# Fitting a helical minibinder to a HAD-superfamily hydrolase

The target is a Nitratidesulfovibrio HAD-superfamily hydrolase (subfamily IA, variant 3): MPDVPSHPSSSTHDKVLLFDWGGTLMRSMPRWQGTSAGWTREEAIPHAPETLHCLATGWRMGLASNACESDEDPIRASLDTIGIGNLFEHIFTWRSVGSPKPWGPFWSHVLRNLKVAPARVVMVGDDWMGDVWGARQAGLCGVWFNPHSDEVREREGVRTIHDFRSLPDVLADLGF

The starting binder has 66 residues: MDDDERFRLFLRFAKEAMARLLRRLRRRNGGSGAPPSPAERRETMRALQRVYEEQLERFRRWEEQN

The predicted pose of the binder on its target:
Amino acid sequence: MPDVPSHPSSSTHDKVLLFDWGGTLMRSMPRWQGTSAGWTREEAIPHAPETLHCLATGWRMGLASNACESDEDPIRASLDTIGIGNLFEHIFTWRSVGSPKPWGPFWSHVLRNLKVAPARVVMVGDDWMGDVWGARQAGLCGVWFNPHSDEVREREGVRTIHDFRSLPDVLADLGF
Amino acid sequence: MDDDERFRLFLRFAKEAMARLLRRLRRRNGGSGAPPSPAERRETMRALQRVYEEQLERFRRWEEQN
């Protein structure tokens, strides 16, 4: 029986994960061997696709990238090669927004489209200044993805992961 | 200098560098009045991205020295 004063579950539709693209979800790998031309292939960052699929049951998802040449359709097609393109409600880029991370107009555009409080949005990225610091200046929470060292940066609204398998736990620690 | 001061300083210089590039590109086109083609817009965005990345590299080197 529906609750007459009911409200949508805030835990399911009022929280959003944003992800950077290169270095966070996908990486370029060198092509080698024999007759192949010297071009790269894109592959998933380890554990990112399955982690995102697990989280998608309780989170809305968007991409927040400084990509400046690609339209949304090619980017979604690239994400589809690793099985995650249909998870993304929005694909925000420097090209489509007209301003890059970490500048304020980028985040303002994102927040207008997501229609949730900034504190309900978590930006996950490998660029400390562009992704994490920038998101915090706009009132978002941040997760620094640092796969390159054991360095941890932690402050109010900010956590660090070295491996995507840690993401659900740090989101819970941030109060999600 | 804390992260906020350093990053805001970098962003100001990077924005100025990108603005300088845009002014050069407008002068090269002679103010023709015709809107840029999709290919011209893509080329401008590539150039802006290169300027931003160059400024970021210079900033990181500066941080390593200080």
């Amino acid at each position: 029986m529906p609750d007459v004063p009911s409200h949508p579950s805030s835990s399911t539709h009022d929280k959003v994960l944003l992800f950077d693209w290169g270095g966070t979800l996908m990486r370029s790998m060198p092509r080698w061997q024999g007759t192949s031309a010297g071009w790269t292939r894109e592959e998933a960052i380890p554990h990112a696709p399955e982690t995102l699929h697990c989280l998608a049951t309780g989170w809305r998802m968007g991409l927040a990238s400084n990509a400046c040449e690609s339209d949304e359709d090619p980017i979604r097609a690239s994400l589809d090669t690793i099985g995650i393109g249909n998870l993304f409600e929005h694909i925000f880029t420097w090209r489509s927004v007209g301003s890059p991370k970490p500048w304020g107009p980028f985040w303002s555009h994102v927040l207008r489209n997501l229609k949730v409080a900034p504190a309900r949005v978590v930006m996950v990225g490998d660029d400390w200044m562009g992704d994490v610091w920038g998101a915090r200046q706009a009132g978002l929470c941040g997760v620094w993805f640092n796969p390159h060292s054991d360095e941890v940066r932690e402050r109010e609204g900010v956590r660090t992961i070295h491996d995507f398998r840690s993401l659900p736990d740090v989101l819970a620690d941030l109060g999600f | 200098m804390d992260d906020d001061e350093r990053f805001r300083l970098f962003l100001r210089f990077a924005k100025e560098a990108m603005a300088r590039l845009l002014r050069r590109l407008r002068r090269r086109n002679g103010g023709s009045g015709a809107p840029p083609s999709p290919a011209e817009r893509r080329e401008t965005m590539r150039a802006l991205q290169r300027v931003y990345e160059e400024q970021l590299e210079r900033f990181r080197r500066w941080e390593e020295q200080n």

The target site is rich in tryptophan. Binder helix 1 lies along target W103, W128, M129 and W133, while helix 2 covers target C68 and W94 and passes the acidic E69 and D127. All structures and effects on binding are computed by a model, and none is measured. Each step makes one or two swaps in the current lead, the best design so far.

## Helix 2 at target D127 and W94

Step 1 sets L56R against the starting design, and its predicted binding is far superior. Binder L56 only grazes target M129, whereas arginine packs against it and forms a salt bridge with target D127. Binder D3 also gains a hydrogen bond to target W128. Arginine probably suits this spot because it offers a hydrocarbon stem to the methionine and a positive tip to the aspartate. This variant becomes the current lead.

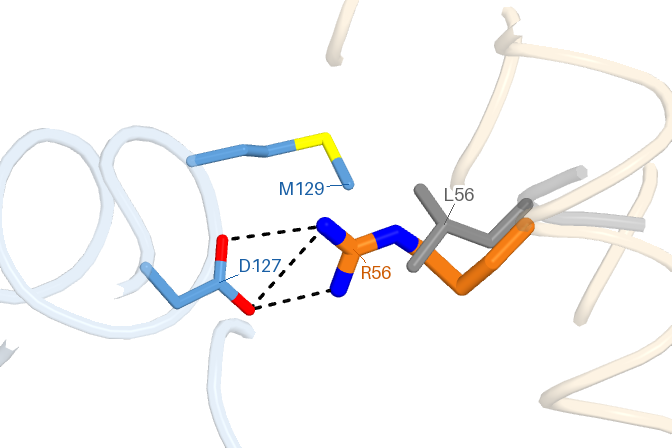
L56R beside target D127 and M129, with the old side chain gray, the new one orange and target residues blue. Here and below, any dashes link polar atoms that lie close in one sampled model; the description keeps to bonds found in a majority of the models.

Under M45S, step 2, interaction with the target is predicted to be disfavoured. Binder M45 spans target C68 and W94, but serine reaches only C68. A new hydrogen bond from binder Q49 to the backbone of target N66 apparently cannot replace the packing against tryptophan, and M45 stays.

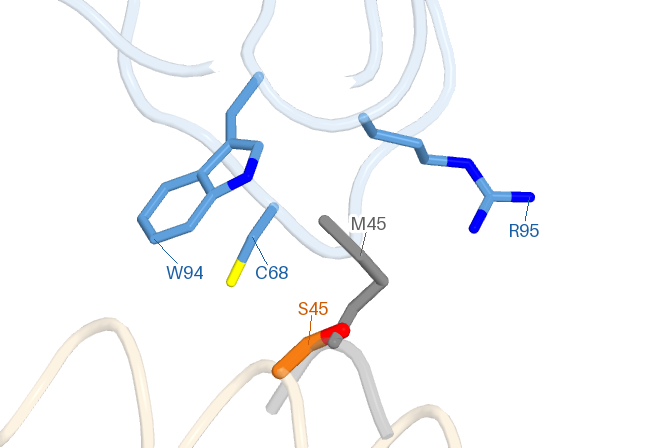
M45S beside target C68, W94 and R95.

## Both helices along the tryptophan-rich surface

In step 3, F10M+A14V is expected to leave the binder less able to bind. Position 10 still meets target M129, and position 14 target W103, but neighbouring contacts shift: binder D3 and F7 lose target W128, and binder L11 loses target W133. Removing a ring or adding a branched side chain may reseat helix 1. Neither swap is kept.

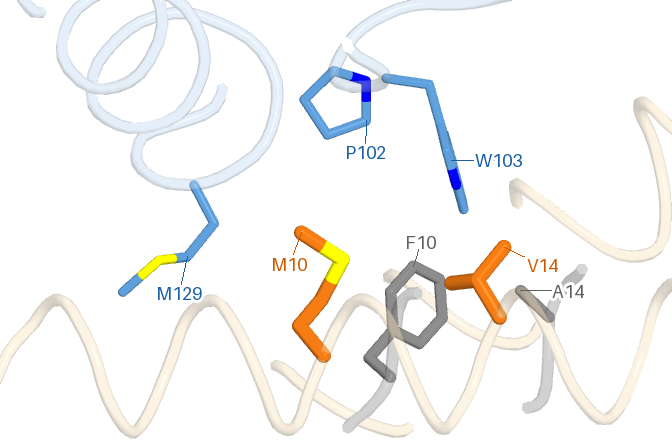
F10M+A14V with target P102, W103 and M129.

Step 4 brings Q49M+R56Q, which is predicted to underperform the current lead by a wide margin. Methionine at 49 keeps the contacts with target C68 and W94. Glutamine at 56 hydrogen-bonds to target D127 but gives up the salt bridge and the packing on target M129, while helix 1 shifts its contacts much as in step 3. The lost charge is a plausible cause, though Q49M may contribute.

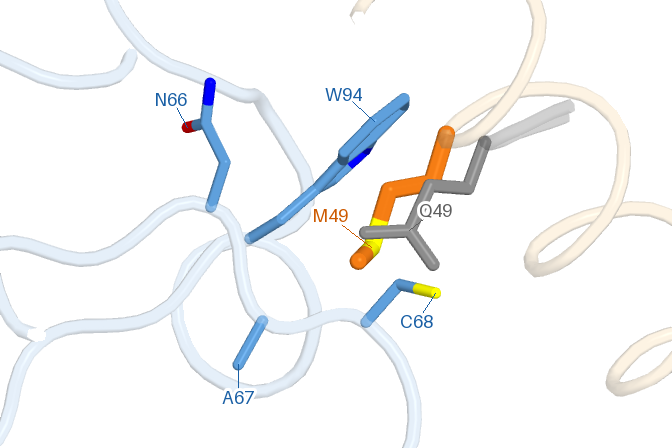
Q49M beside target N66, A67, C68 and W94.

Step 5, L11I+R46H versus the current lead, gives weaker modelled binding. Isoleucine touches target P102, W103 and W133, just as leucine does. Histidine stays against target E69, with a hydrogen bond replacing the salt bridge. Either the reduced charge attraction or isoleucine's poorer fit to a helix could be responsible.

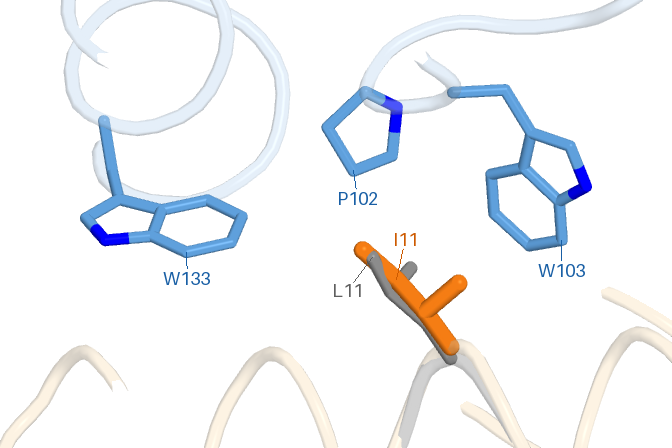
L11I among target P102, W103 and W133.

When F7M+R46G is set against the current lead in step 6, its computed binding is inferior. Methionine at 7 holds target M129 and W133 but loses W128, and glycine at 46 has no side chain to offer target E69. Both helices thus give up contacts, which a new salt bridge between binder D4 and target R155 does not appear to offset.

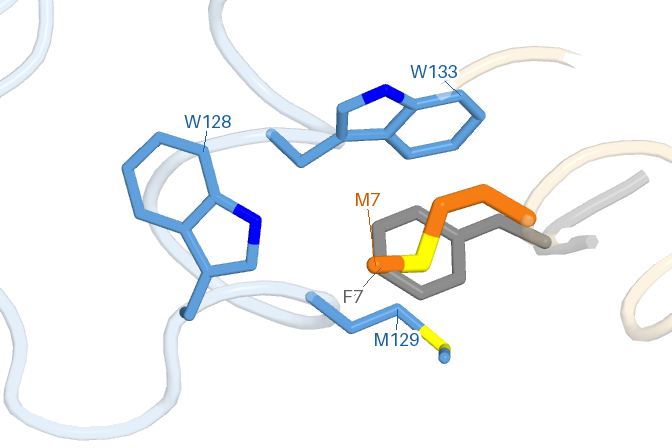
F7M with target W128, M129 and W133.

Under F10H+F59I, step 7, the modelled interaction is strongly disfavoured. Binder F10 rests on target M129 and binder F59 brushes it, but neither replacement keeps a stable contact with the target. Methionine packs well against aromatic hydrocarbon rings, so a more polar histidine and a shorter isoleucine may together leave it poorly covered.

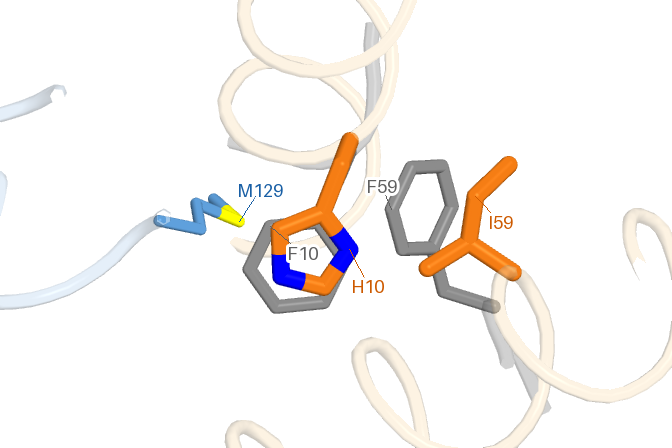
F10H+F59I around target M129.

In step 8, M45Y+Q49V is expected to leave the binder much less able to bind. Both new residues still touch target C68 and W94, so the local contacts do not explain the loss. Farther away, binder D3 and F7 lose target W128, and binder L11 loses target W133. A rigid ring and a branched valine on helix 2 may alter how the whole binder sits.

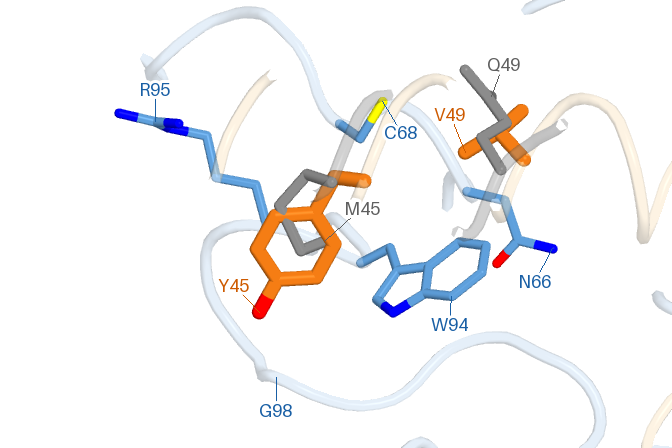
M45Y+Q49V near target N66, C68, W94 and R95.

## Around target W133, W103 and D127

In step 9 the binder carries R8H, which matches the current lead in predicted binding. Histidine keeps the packing against target W133 but drops the hydrogen bond to target Q137, suggesting that this bond adds little. With nothing gained, R8 stays.

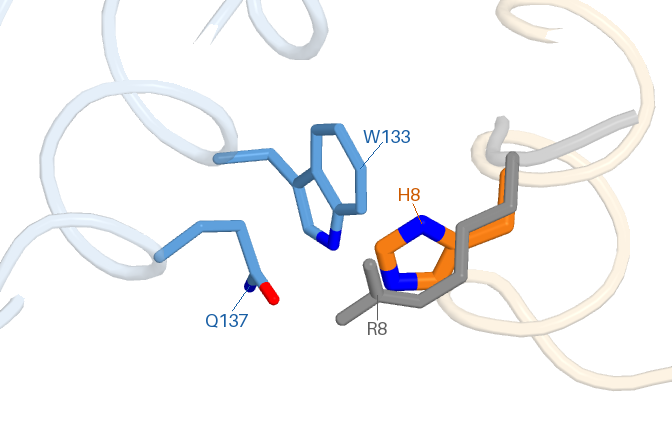
R8H beside target W133 and Q137.

Step 10, A14G+R56Y versus the current lead, gives far weaker predicted binding. The modelled complex is too uncertain for its contacts to be read. The swaps remove the methyl group that meets target W103 and the charge that pairs with target D127, and glycine may also loosen helix 1, but these remain possible causes only.

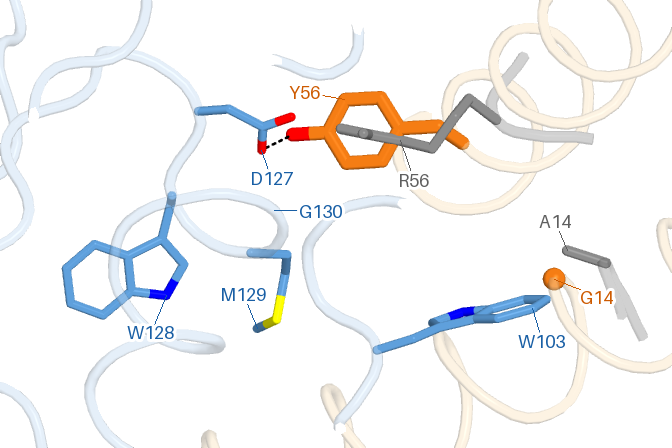
A14G+R56Y with target W103, D127, W128 and M129.

Step 11 sets F10W+E54Q against the current lead, and its computed binding is far inferior. Tryptophan at 10 leaves target M129 for P102 and W103, while binder D3 and F7 lose target W128. Position 54 has no lasting target contact before or after. The larger ring is therefore the likelier cause, although it is not tested alone.

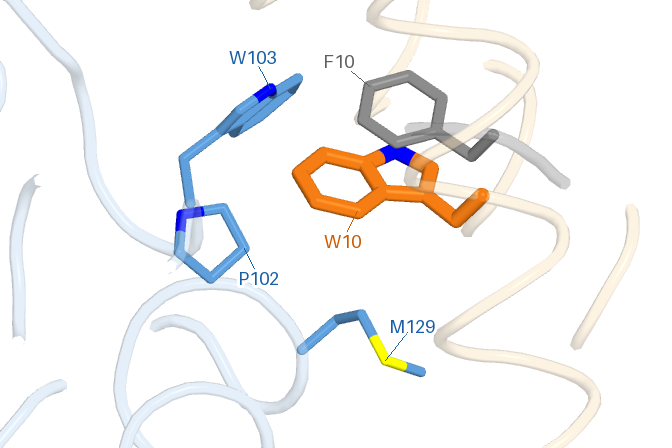
F10W with target P102, W103 and M129.

Under M45A+R56K, step 12, interaction is predicted to be disfavoured. Alanine at 45 loses target W94, as serine does, and binder Y52 loses it too. Lysine preserves the salt bridge to target D127 but not the packing on target M129. The setback is smaller than in the pairs with a neutral residue at 56, which is consistent with the charge being useful.

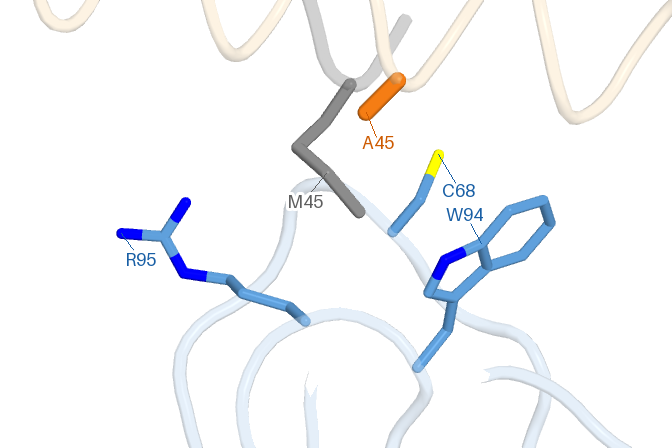
M45A beside target C68, W94 and R95.

## The start of helix 1 at target W128

In step 13, F7M+R56Y is expected to leave the binder far less able to bind. Methionine at 7 again loses target W128. Tyrosine at 56 lies against target D127 and M129 and hydrogen-bonds to the aspartate, yet cannot form a salt bridge. The loss exceeds that of step 6, which shares F7M, hinting that neutral contacts at 56 are a poor substitute for charge.

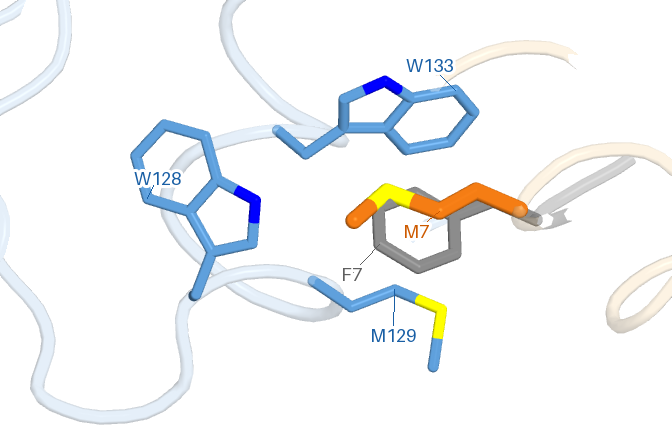
F7M beside target W128, M129 and W133.

Step 14 brings D3E+K15G, which outperforms the current lead in predicted binding. Glutamate keeps the hydrogen bond to target W128 and the salt bridge to target R155 that binder D3 makes, and, being one methylene longer, also packs against W128. Glycine at 15 gives up most of lysine's contact with target W103. The added packing is an appealing explanation, but neither swap is tested alone. Both join L56R in the current lead.

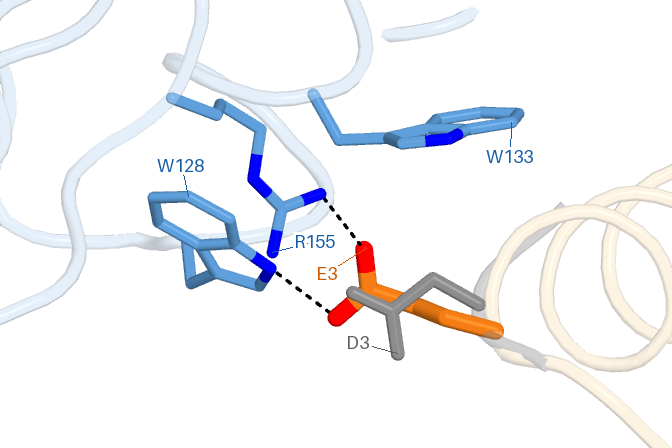
D3E with target W128, W133 and R155.

## Outside the contact surface

Step 15, F13V+R23A versus the current lead, gives equivalent modelled binding. Neither position holds on to the target before or after the swaps, which probably explains the tolerance. The pair is not carried forward.

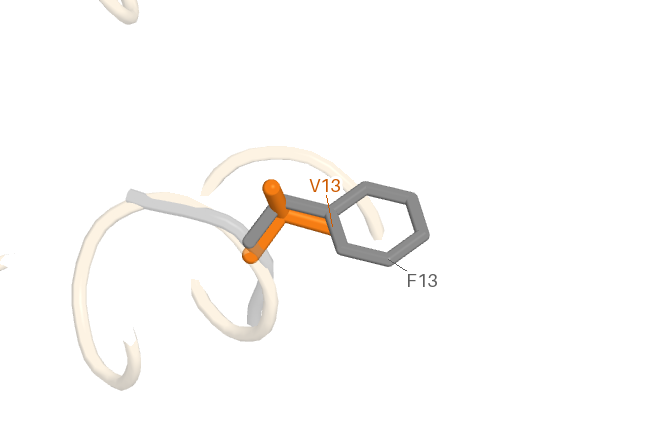
F13V, with no target residue near enough to draw.

When Q55A is set against the current lead in step 16, its predicted binding is inferior. Neither side chain makes a stable target contact, so there is no direct explanation. Contacts change on helix 1, where binder F7 trades target W128 for P102 and G134, and binder R8 and L11 lose target W133. The effect may be indirect, and Q55 stays.

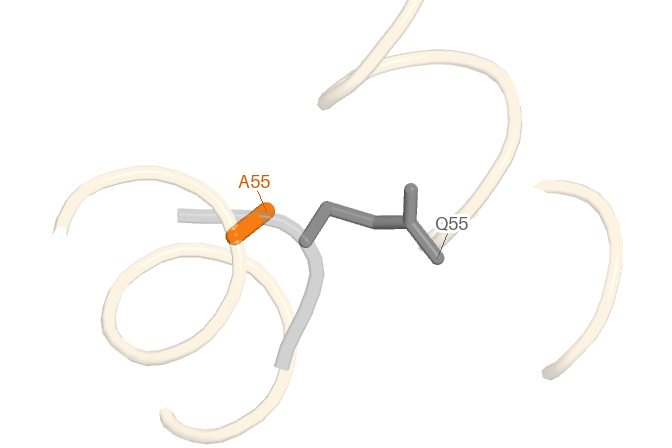
Q55A, with no target residue close enough to show.

## Helix 2 at target E69 and D127

Under D4N+R46Y, step 17, interaction is predicted to be essentially unaffected. Asparagine at 4 preserves the hydrogen bond to target W133. Tyrosine at 46 gives up the salt bridge with target E69 and settles against target C68 instead. New packing may make up for the lost charge pair, and the current lead stands.

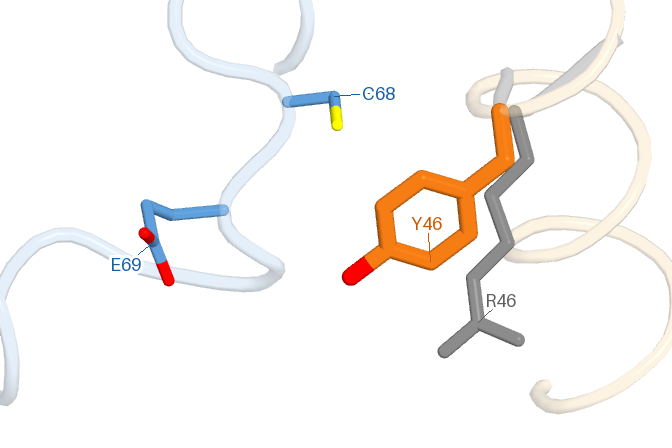
R46Y beside target C68 and E69.

In step 18, R56E is expected to leave the binder far less able to bind. Glutamate still rests on target M129, but it places a negative charge next to target D127. Because this is a single swap and the packing survives, it is the clearest evidence that the charge at 56 matters. R56 stays.

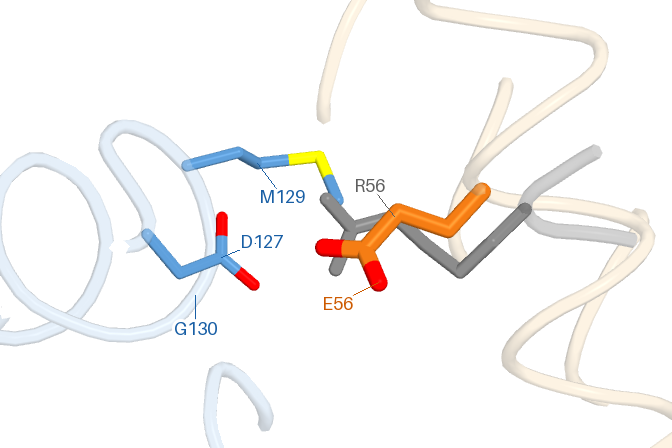
R56E beside target D127, M129 and G130.

## The whole interface

The best design carries D3E+K15G+L56R and is predicted to bind far better than the start, with a confidently modelled interface: MDEDERFRLFLRFAGEAMARLLRRLRRRNGGSGAPPSPAERRETMRALQRVYEEQRERFRRWEEQN

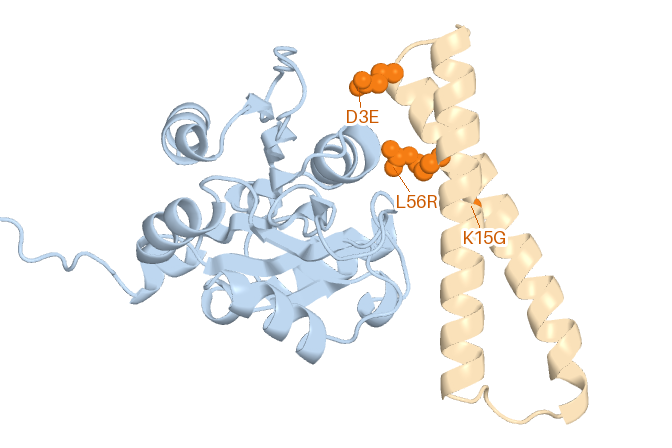
The final complex, with the target pale blue, the binder pale orange and the side chains changed from the start as orange spheres.

Above all, the predictions favour arginine at binder position 56, where it pairs with target D127 and packs on target M129. They also favour methionine at 45, long enough to span target C68 and W94. On helix 1, binder F7, F10, L11 and A14 supply nonpolar cover for target W103, W128, M129 and W133, although the evidence for each comes from paired swaps. Glutamate at 3, reaching target W128 and R155, is favoured in combination with glycine at 15. Binder M18, L48 and Y52 cover target W94, but their importance is untested.

There appears to be more freedom at binder positions 4, 8, 13 and 23, and at 46, where tyrosine is tolerated alongside D4N. The predictions argue against an acidic or neutral residue at 56, a short side chain at 45, and probably any of the tested replacements for F10. They also caution against assuming that a residue outside the interface, such as binder Q55, is free to change.